# Mutations in a minibinder against Laceyella acyl dehydratase

Target, the acyl dehydratase from Laceyella: MKADTPVKGVANLRLRDMKSQGKTYETLMLGERIEESKTVERRDVFSYLGSADDLNPLFSQSAYAERTEFEQVVVPPSLLVNWFSALVSMKLPGPGSLVQSMQFDFPAPLFIQEEVVLMLEISDKLDHDKKVKLVAKGMSGDKIVAEGELVVCPPRPLKPLFKDAFENF

Starting binder: HLSAEELFDEGEEFVRALIAAGNSSGIIQYLAMYREDAPPLSERVARSAIEMEGIKDETRREVIELLLNQ

The predicted pose of the binder on its target:
């Protein structure tokens, strides 16, 4: 018991967050919003590119990128989309969410070692389909590096665990 | 602007990311593309890649062949 006891105050998040899924359509509210910041690291960009089989020299080769109008390696816009998708999956609405559609623009480039602030906000609830619309914005300093919208299917109540294990697949 | 050593470190880092992703064909393609823009640097990265942890024998042989077909 004591070895598994959370650290006082901060570590109790594990116990408080025991739910396996995020907010349902019924509990989400217009204007609900999250922000998350991160500093772009080359290892994270390169890990993404390797997995995506994306070898674009604009994203991977400083010797090439230095000769372009960007003058340095550019963070792939698709990685920004990936980060927003992860926020949907883990934060708003959270686990069990499924992105149905998204539209993004990338007005300014993002570079390695820049800080980016990612924002999502519930902008509409679509009662016919029980889906939500989120607006998305990515900022690095004063520049907009990403902006768009997502349509998301929030998680729905799970079937009871003990009634039929076969149906839980 | 990156120095020659920083560019070498960058190249090694990307090859290691490709190895970690199991993207063996990406290693060959990356080195071949880089060879077009910076031949001495591509060669240096390729020689380092041959000895990297996790590189598969077939990929190592292809990198060696790339080096020999200068």
């Amino acid at each position: 018991m004591k070895a598994d006891t959370p650290v006082k105050g901060v570590a109790n998040l594990r116990l408080r967050d025991m739910k396996s899924q995020g907010k349902t359509y019924e509990t989400l509210m217009l204007g609900e919003r999250i922000e998350e910041s991160k500093t772009v690291e080359r290892r994270d960009v390169f890990s993404y590119l390797g997995s995506a089989d994306d070898l674009n020299p604009l994203f991977s080769q400083s010797a090439y990128a230095e000769r372009t109008e960007f003058e340095q390696v550019v963070v792939p816009p698709s990685l920004l989309v990936n980060w927003f998708s992860a926020l949907v999956s883990m934060k708003l609405p959270g686990p069990g969410s499924l992105v149905q559609s998204m539209q993004f623009d990338f007005p300014a480039p993002l570079f390695i070692q820049e800080e980016v602030v990612l924002m999502l906000e519930i902008s509409d609830k679509l009662d016919h389909d029980k889906k939500v619309k989120l607006v998305a914005k990515g900022m690095s300093g004063d520049k907009i590096v990403a902006e768009g919208e997502l349509v998301v299917c929030p998680p729905r109540p799970l079937k009871p665990l003990f009634k039929d294990a076969f149906e839980n697949f | 602007h990156l120095s020659a050593e920083e560019l070498f470190d960058e190249g090694e880092e990307f090859v290691r990311a490709l190895i970690a992703a199991g993207n063996s064909s990406g290693i060959i393609q990356y080195l071949a593309m880089y060879r077009e823009d910076a031949p001495p640097l591509s060669e240096r990265v390729a020689r380092s890649a041959i000895e990297m942890e996790g590189i598969k024998d077939e990929t190592r042989r292809e990198v060696i062949e790339l080096l020999l077909n200068q």

All structures, and the binding outcomes drawn from them, were computed rather than measured.

## E10→L

Relative to the starting design, E10→L made the predicted interaction weaker. In the binder's first helix, E10 had formed a salt bridge with target R42, lain against F46, and hydrogen-bonded to the side chain and backbone of S62. Leucine cannot supply those polar bonds, a plausible cause, although the mutant could not be placed reliably on the target.

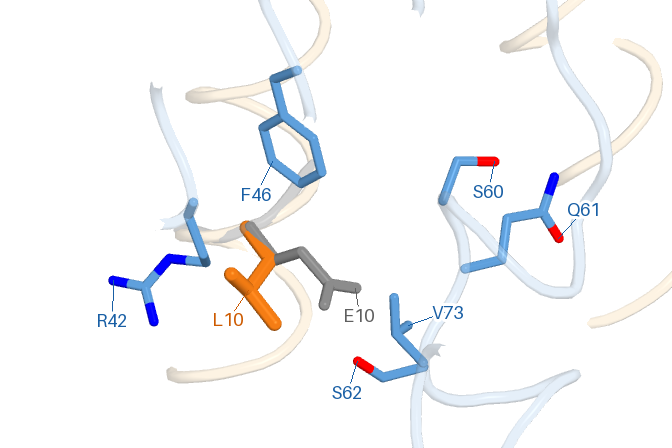
E10→L near target R42, F46 and S62, with the old side chain gray, the new one orange and target residues blue. The close-ups each come from a single predicted structure, whose polar contacts are dashed; the text follows the consensus of the predictions, so the two can differ.

## E10→H and F14→I

With E10→H and F14→I, predicted affinity fell below that of the start, still the working design. Binder F14, a helical turn from E10, had nestled among target F46, L49, L55 and S60. Isoleucine may have filled that largely hydrophobic patch less well, and histidine lacked the negative charge suited to R42. No dependable pose emerged, and the effects could not be separated.

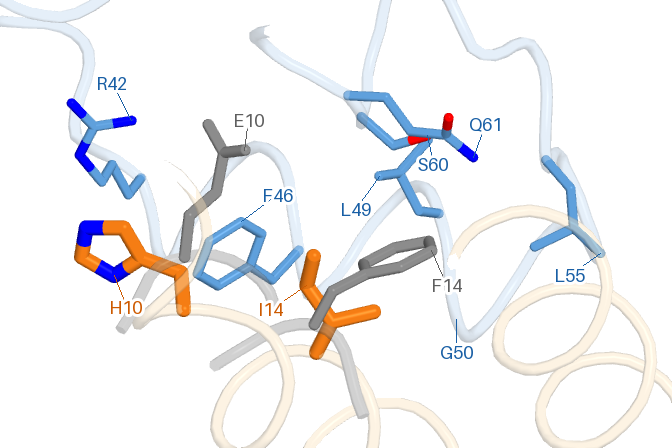
E10→H and F14→I near target R42, F46, L49 and L55.

## E10→D and Y30→H

Computationally, the binder carrying E10→D and Y30→H bound less favorably than the working design. Aspartate kept the charge but shortened the reach toward target R42 and S62, while histidine replaced a larger second-helix ring that had rested against target Q61. Either could have mattered, and the mutant's placement was uncertain.

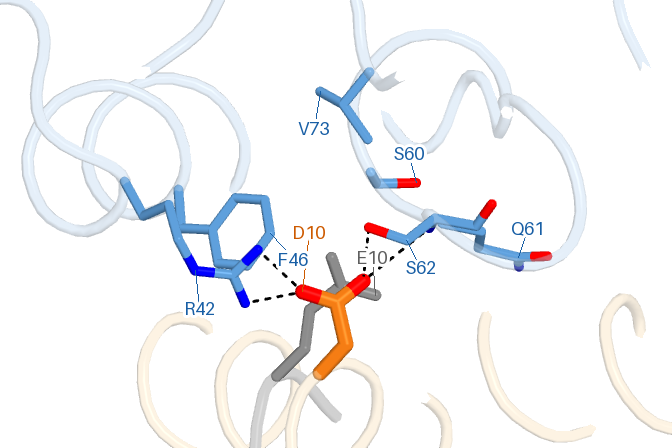
E10→D near target R42, F46 and S62.

## E13→W

The effect of E13→W was to weaken predicted binding. On the first helix, E13 had touched target F46, paired with R42 and hydrogen-bonded to the R43 backbone. A bulky, neutral ring probably suited this positively charged spot poorly, though no reliable pose confirmed that.

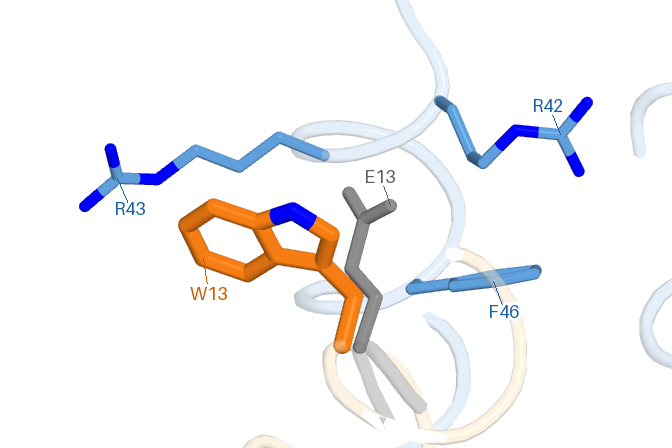
E13→W near target R42, R43 and F46.

## N23→Y

The next mutant carried N23→Y, and its modelled affinity was neither raised nor lowered. In the loop between the binder's first two helices, N23 had hydrogen-bonded to target D53 and the G50 backbone. Tyrosine instead leaned on D53 and L55, and binder L18 also met target L55. Added packing may have offset the lost bonds. The working design stayed unchanged.

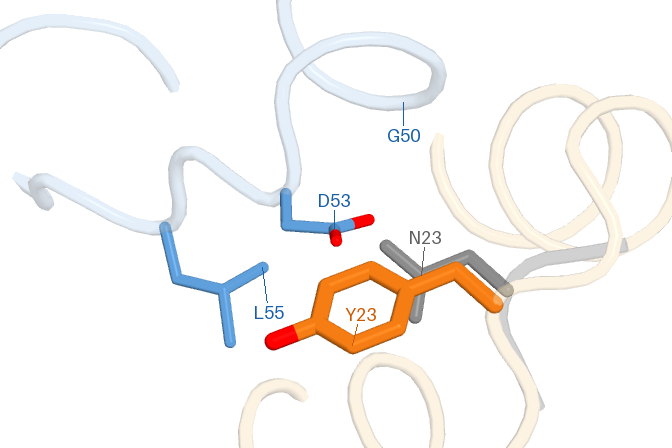
N23→Y near target G50, D53 and L55.

## M33→Q and D37→I

Together, M33→Q and D37→I seemed to enhance predicted affinity greatly. On the second helix, M33 had lain against target L55 and P57. Glutamine kept the P57 contact and added hydrogen bonds to Q61 and the L55 backbone, a use of its amide that methionine could not match.

Binder D37 had formed a salt bridge with target R67. Isoleucine instead settled against A63 and Y64, with a backbone hydrogen bond to R67, and binder L7 gained contact with target A63. Both the new bonds and the nonpolar packing may have helped, but neither mutation was tested alone. The double mutant became the working design.

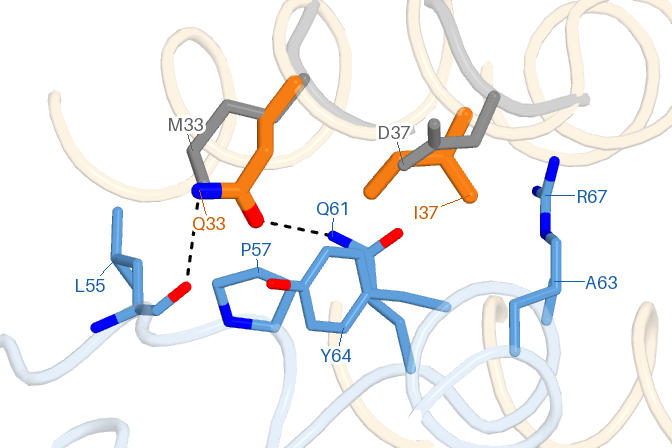
M33→Q and D37→I near target L55, P57, Q61, A63, Y64 and R67.

## Q29→R

Relative to the new working design, Q29→R made the predicted interaction stronger. Both side chains reached from the second helix to target L55, but arginine also formed a salt bridge with D53. Adding a complementary charge while preserving the packing was the likely benefit. R29 was carried forward.

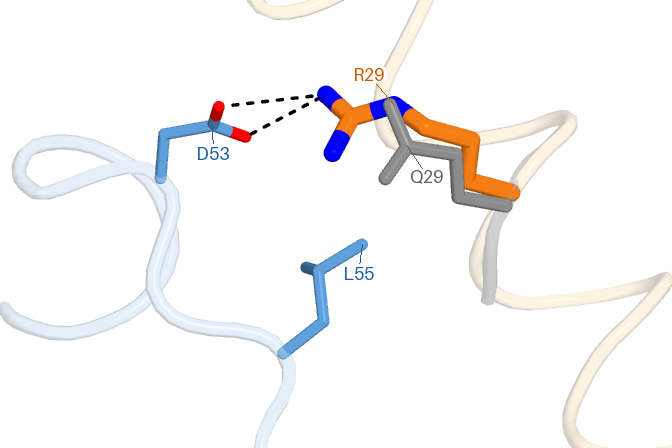
Q29→R near target D53 and L55.

## Y34→Q

With Y34→Q on the binder's second helix, computed affinity increased over the working design. Tyrosine and glutamine both rested against target Q61, so the contacts did not explain the gain. Q34 joined R29, Q33 and I37 in the working design.

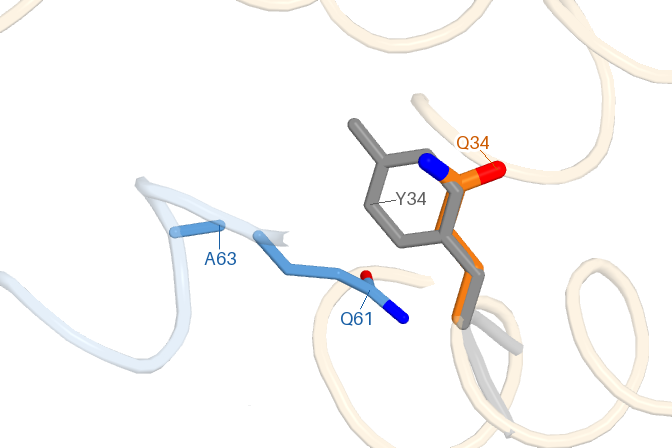
Y34→Q near target Q61 and A63.

## N23→E

In the predictions, the binder carrying N23→E bound far less favorably than the working design. The loop lost its hydrogen bonds to target G50 and D53, and the new carboxylate sat close to that of D53. Since neutral tyrosine had been tolerated earlier without those bonds, charge repulsion was the likely problem.

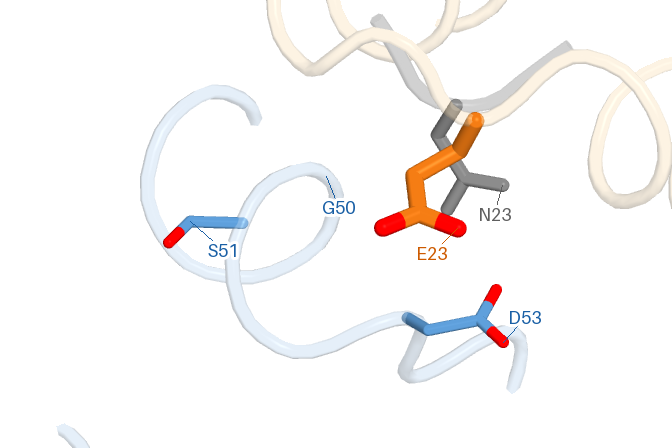
N23→E near target G50, S51 and D53.

## H1→R

What H1→R did was leave predicted binding about as it was. At the binder's N-terminus, histidine had both touched and hydrogen-bonded to target E66. Arginine kept the contact without the bond, suggesting that this bond contributed little. H1 was retained.

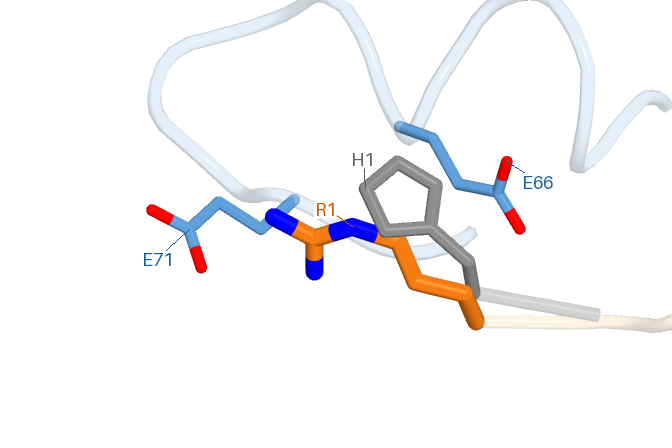
H1→R near target E66 and E71.

## F14→N

In the case of F14→N, modelled affinity was sharply lowered. Asparagine still touched target F46 and hydrogen-bonded to the S60 backbone, but no longer reached L49 or L55. Binder E13 also lost its hold on target R42 and R43, while binder Y30 gained hydrogen bonds to target S60 and Q61. The new polar bonds apparently could not replace a large ring on a hydrophobic patch.

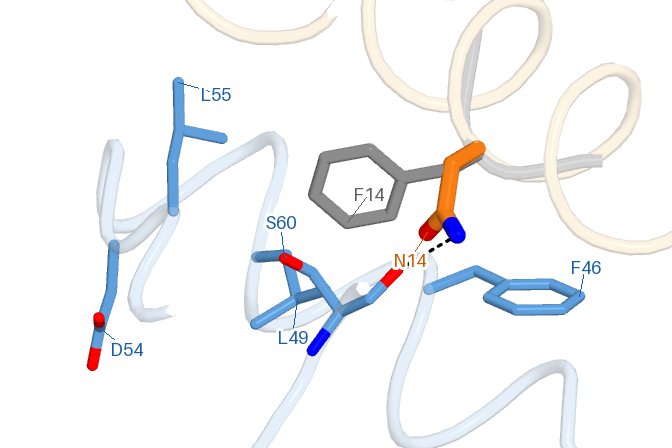
F14→N near target F46, L49, L55 and S60.

## Y30→Q and I37→W

Y30→Q with I37→W appeared to diminish predicted affinity severely. Glutamine removed the ring beside target Q61, and tryptophan may have been too large for the place isoleucine had occupied against target A63 and Y64. The modelled arrangement was unreliable, and neither mutation could be singled out.

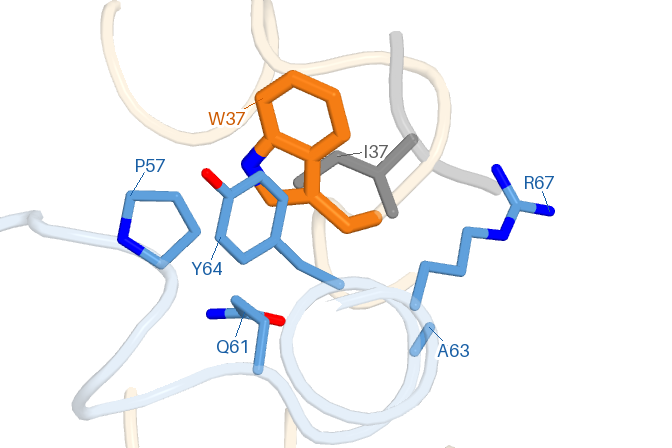
I37→W near target A63, Y64 and R67.

## H1→R and Q33→F

Compared with the working design, H1→R and Q33→F made the computed interaction weaker. Binder R1 this time formed a salt bridge with target E66. Binder F33 touched target L55 but gave up the P57 contact and the hydrogen bonds to L55 and Q61. Because H1→R alone had changed little, the loss of glutamine was the likelier cause.

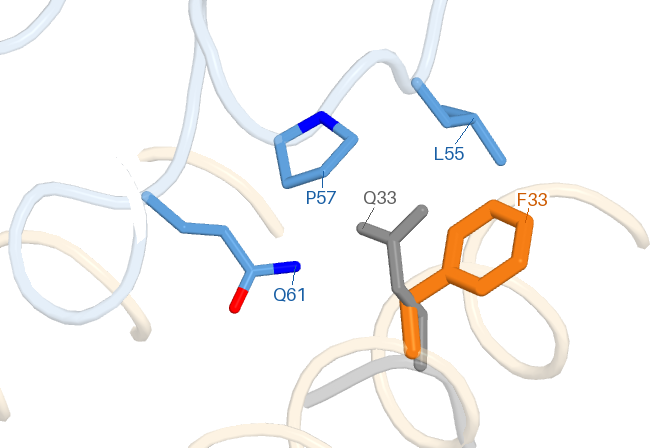
Q33→F near target L55, P57 and Q61.

## L2→N

With L2→N in the binder's N-terminal loop, predicted affinity roughly matched the working design. Leucine had touched target S62 and made a backbone hydrogen bond to E66. Asparagine lay against E66 and hydrogen-bonded to it, while binder H1 lost its own contacts there. The exchange looked even, and L2 stayed.

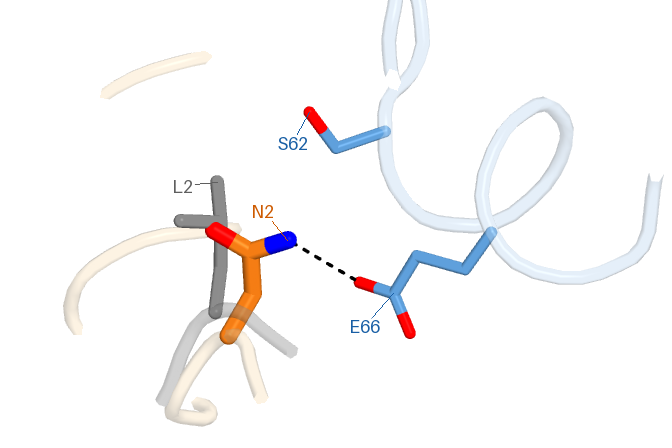
L2→N near target S62 and E66.

## Y30→N

Computationally, the Y30→N mutant bound much less favorably than the working design. Tyrosine had rested against target Q61, whereas the shorter asparagine only grazed L55. Farther away, binder H1 lost contact with target E66, and binder E13 lost its bond to the target R43 backbone. The ring may therefore have helped seat the binder as a whole.

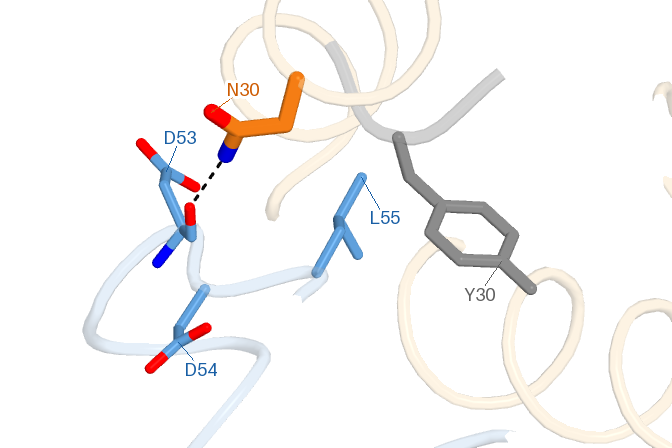
Y30→N near target D53, D54 and L55, with the old binder laid onto the new pose.

## H1→S and E10→D

The joint effect of H1→S and E10→D was to weaken predicted binding greatly. Serine scarcely reached target E66. Aspartate formed a salt bridge with target R42, which E10 lacked in this working design, and kept a hydrogen bond to S62. However, it lost the S62 backbone bond and the packing against F46, Q61 and S62. Binder L2 also left target S62, although binder Y30 gained bonds to target S60 and Q61. Charge alone seemed insufficient at position 10, but E10→D was never tested by itself.

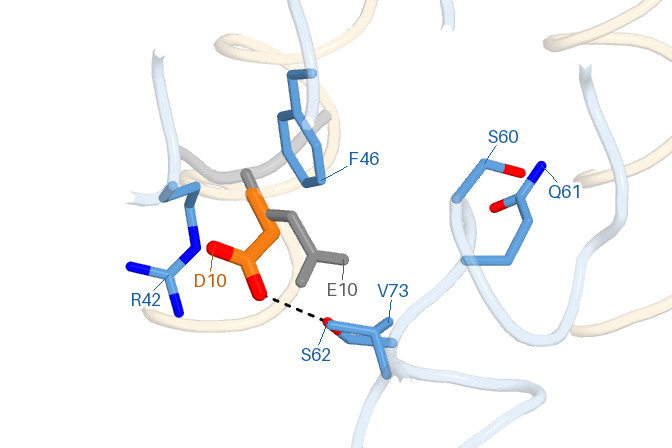
E10→D near target R42, F46, Q61 and S62.

## R29→F

For R29→F, expected affinity was lowered relative to the working design. Phenylalanine preserved the contact with target L55 but could not pair with D53. Glutamine had also lacked that salt bridge and fared worse than arginine, supporting a role for positive charge. R29 was kept.

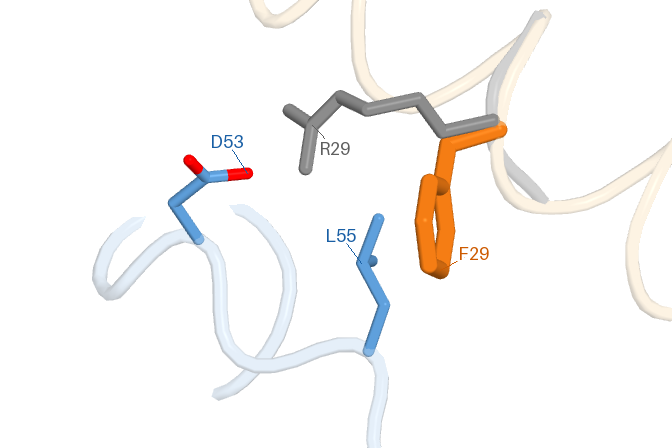
R29→F near target D53 and L55.

## Q29→R, M33→Q, Y34→Q and D37→I together

The best design overall carried these four second-helix mutations. It had a confidently modelled interface and was predicted to bind far better than the start.

Final binder: HLSAEELFDEGEEFVRALIAAGNSSGIIRYLAQQREIAPPLSERVARSAIEMEGIKDETRREVIELLLNQ

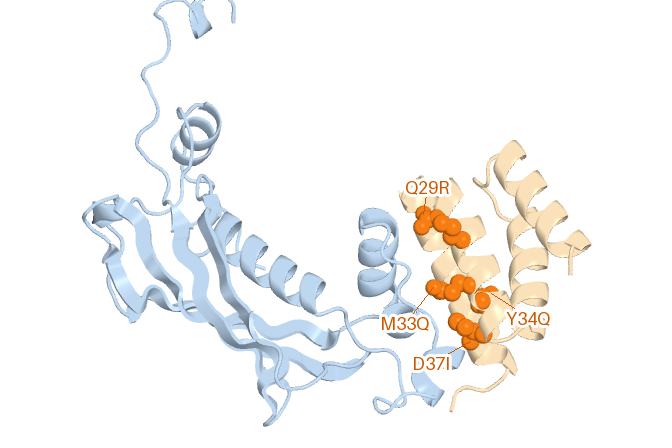
The whole final complex, with the target pale blue, the binder pale orange and side chains that differ from the start as orange spheres.

On the binder's first helix, the predictions favored a large hydrophobic ring, F14, against target F46, L49 and L55, with glutamates at positions 10 and 13 beside target R42, and E10 reaching S62. On the second helix, they favored positive R29 beside target D53, aromatic Y30 against target Q61, and the Q33 amide bonding to target L55 and Q61. Glutamine was preferred to tyrosine at position 34 for unclear reasons. Nonpolar I37 against target A63 and Y64 was favored in combination with Q33.

Binder positions 1 and 2 tolerated the single mutations tried, and position 23 accepted neutral tyrosine. The predictions argued against an acid at position 23 facing target D53, small polar replacements for F14 or Y30, and aromatic rings in place of E13, R29 or, probably, Q33. Every mutant that replaced E10 was also predicted to bind more weakly.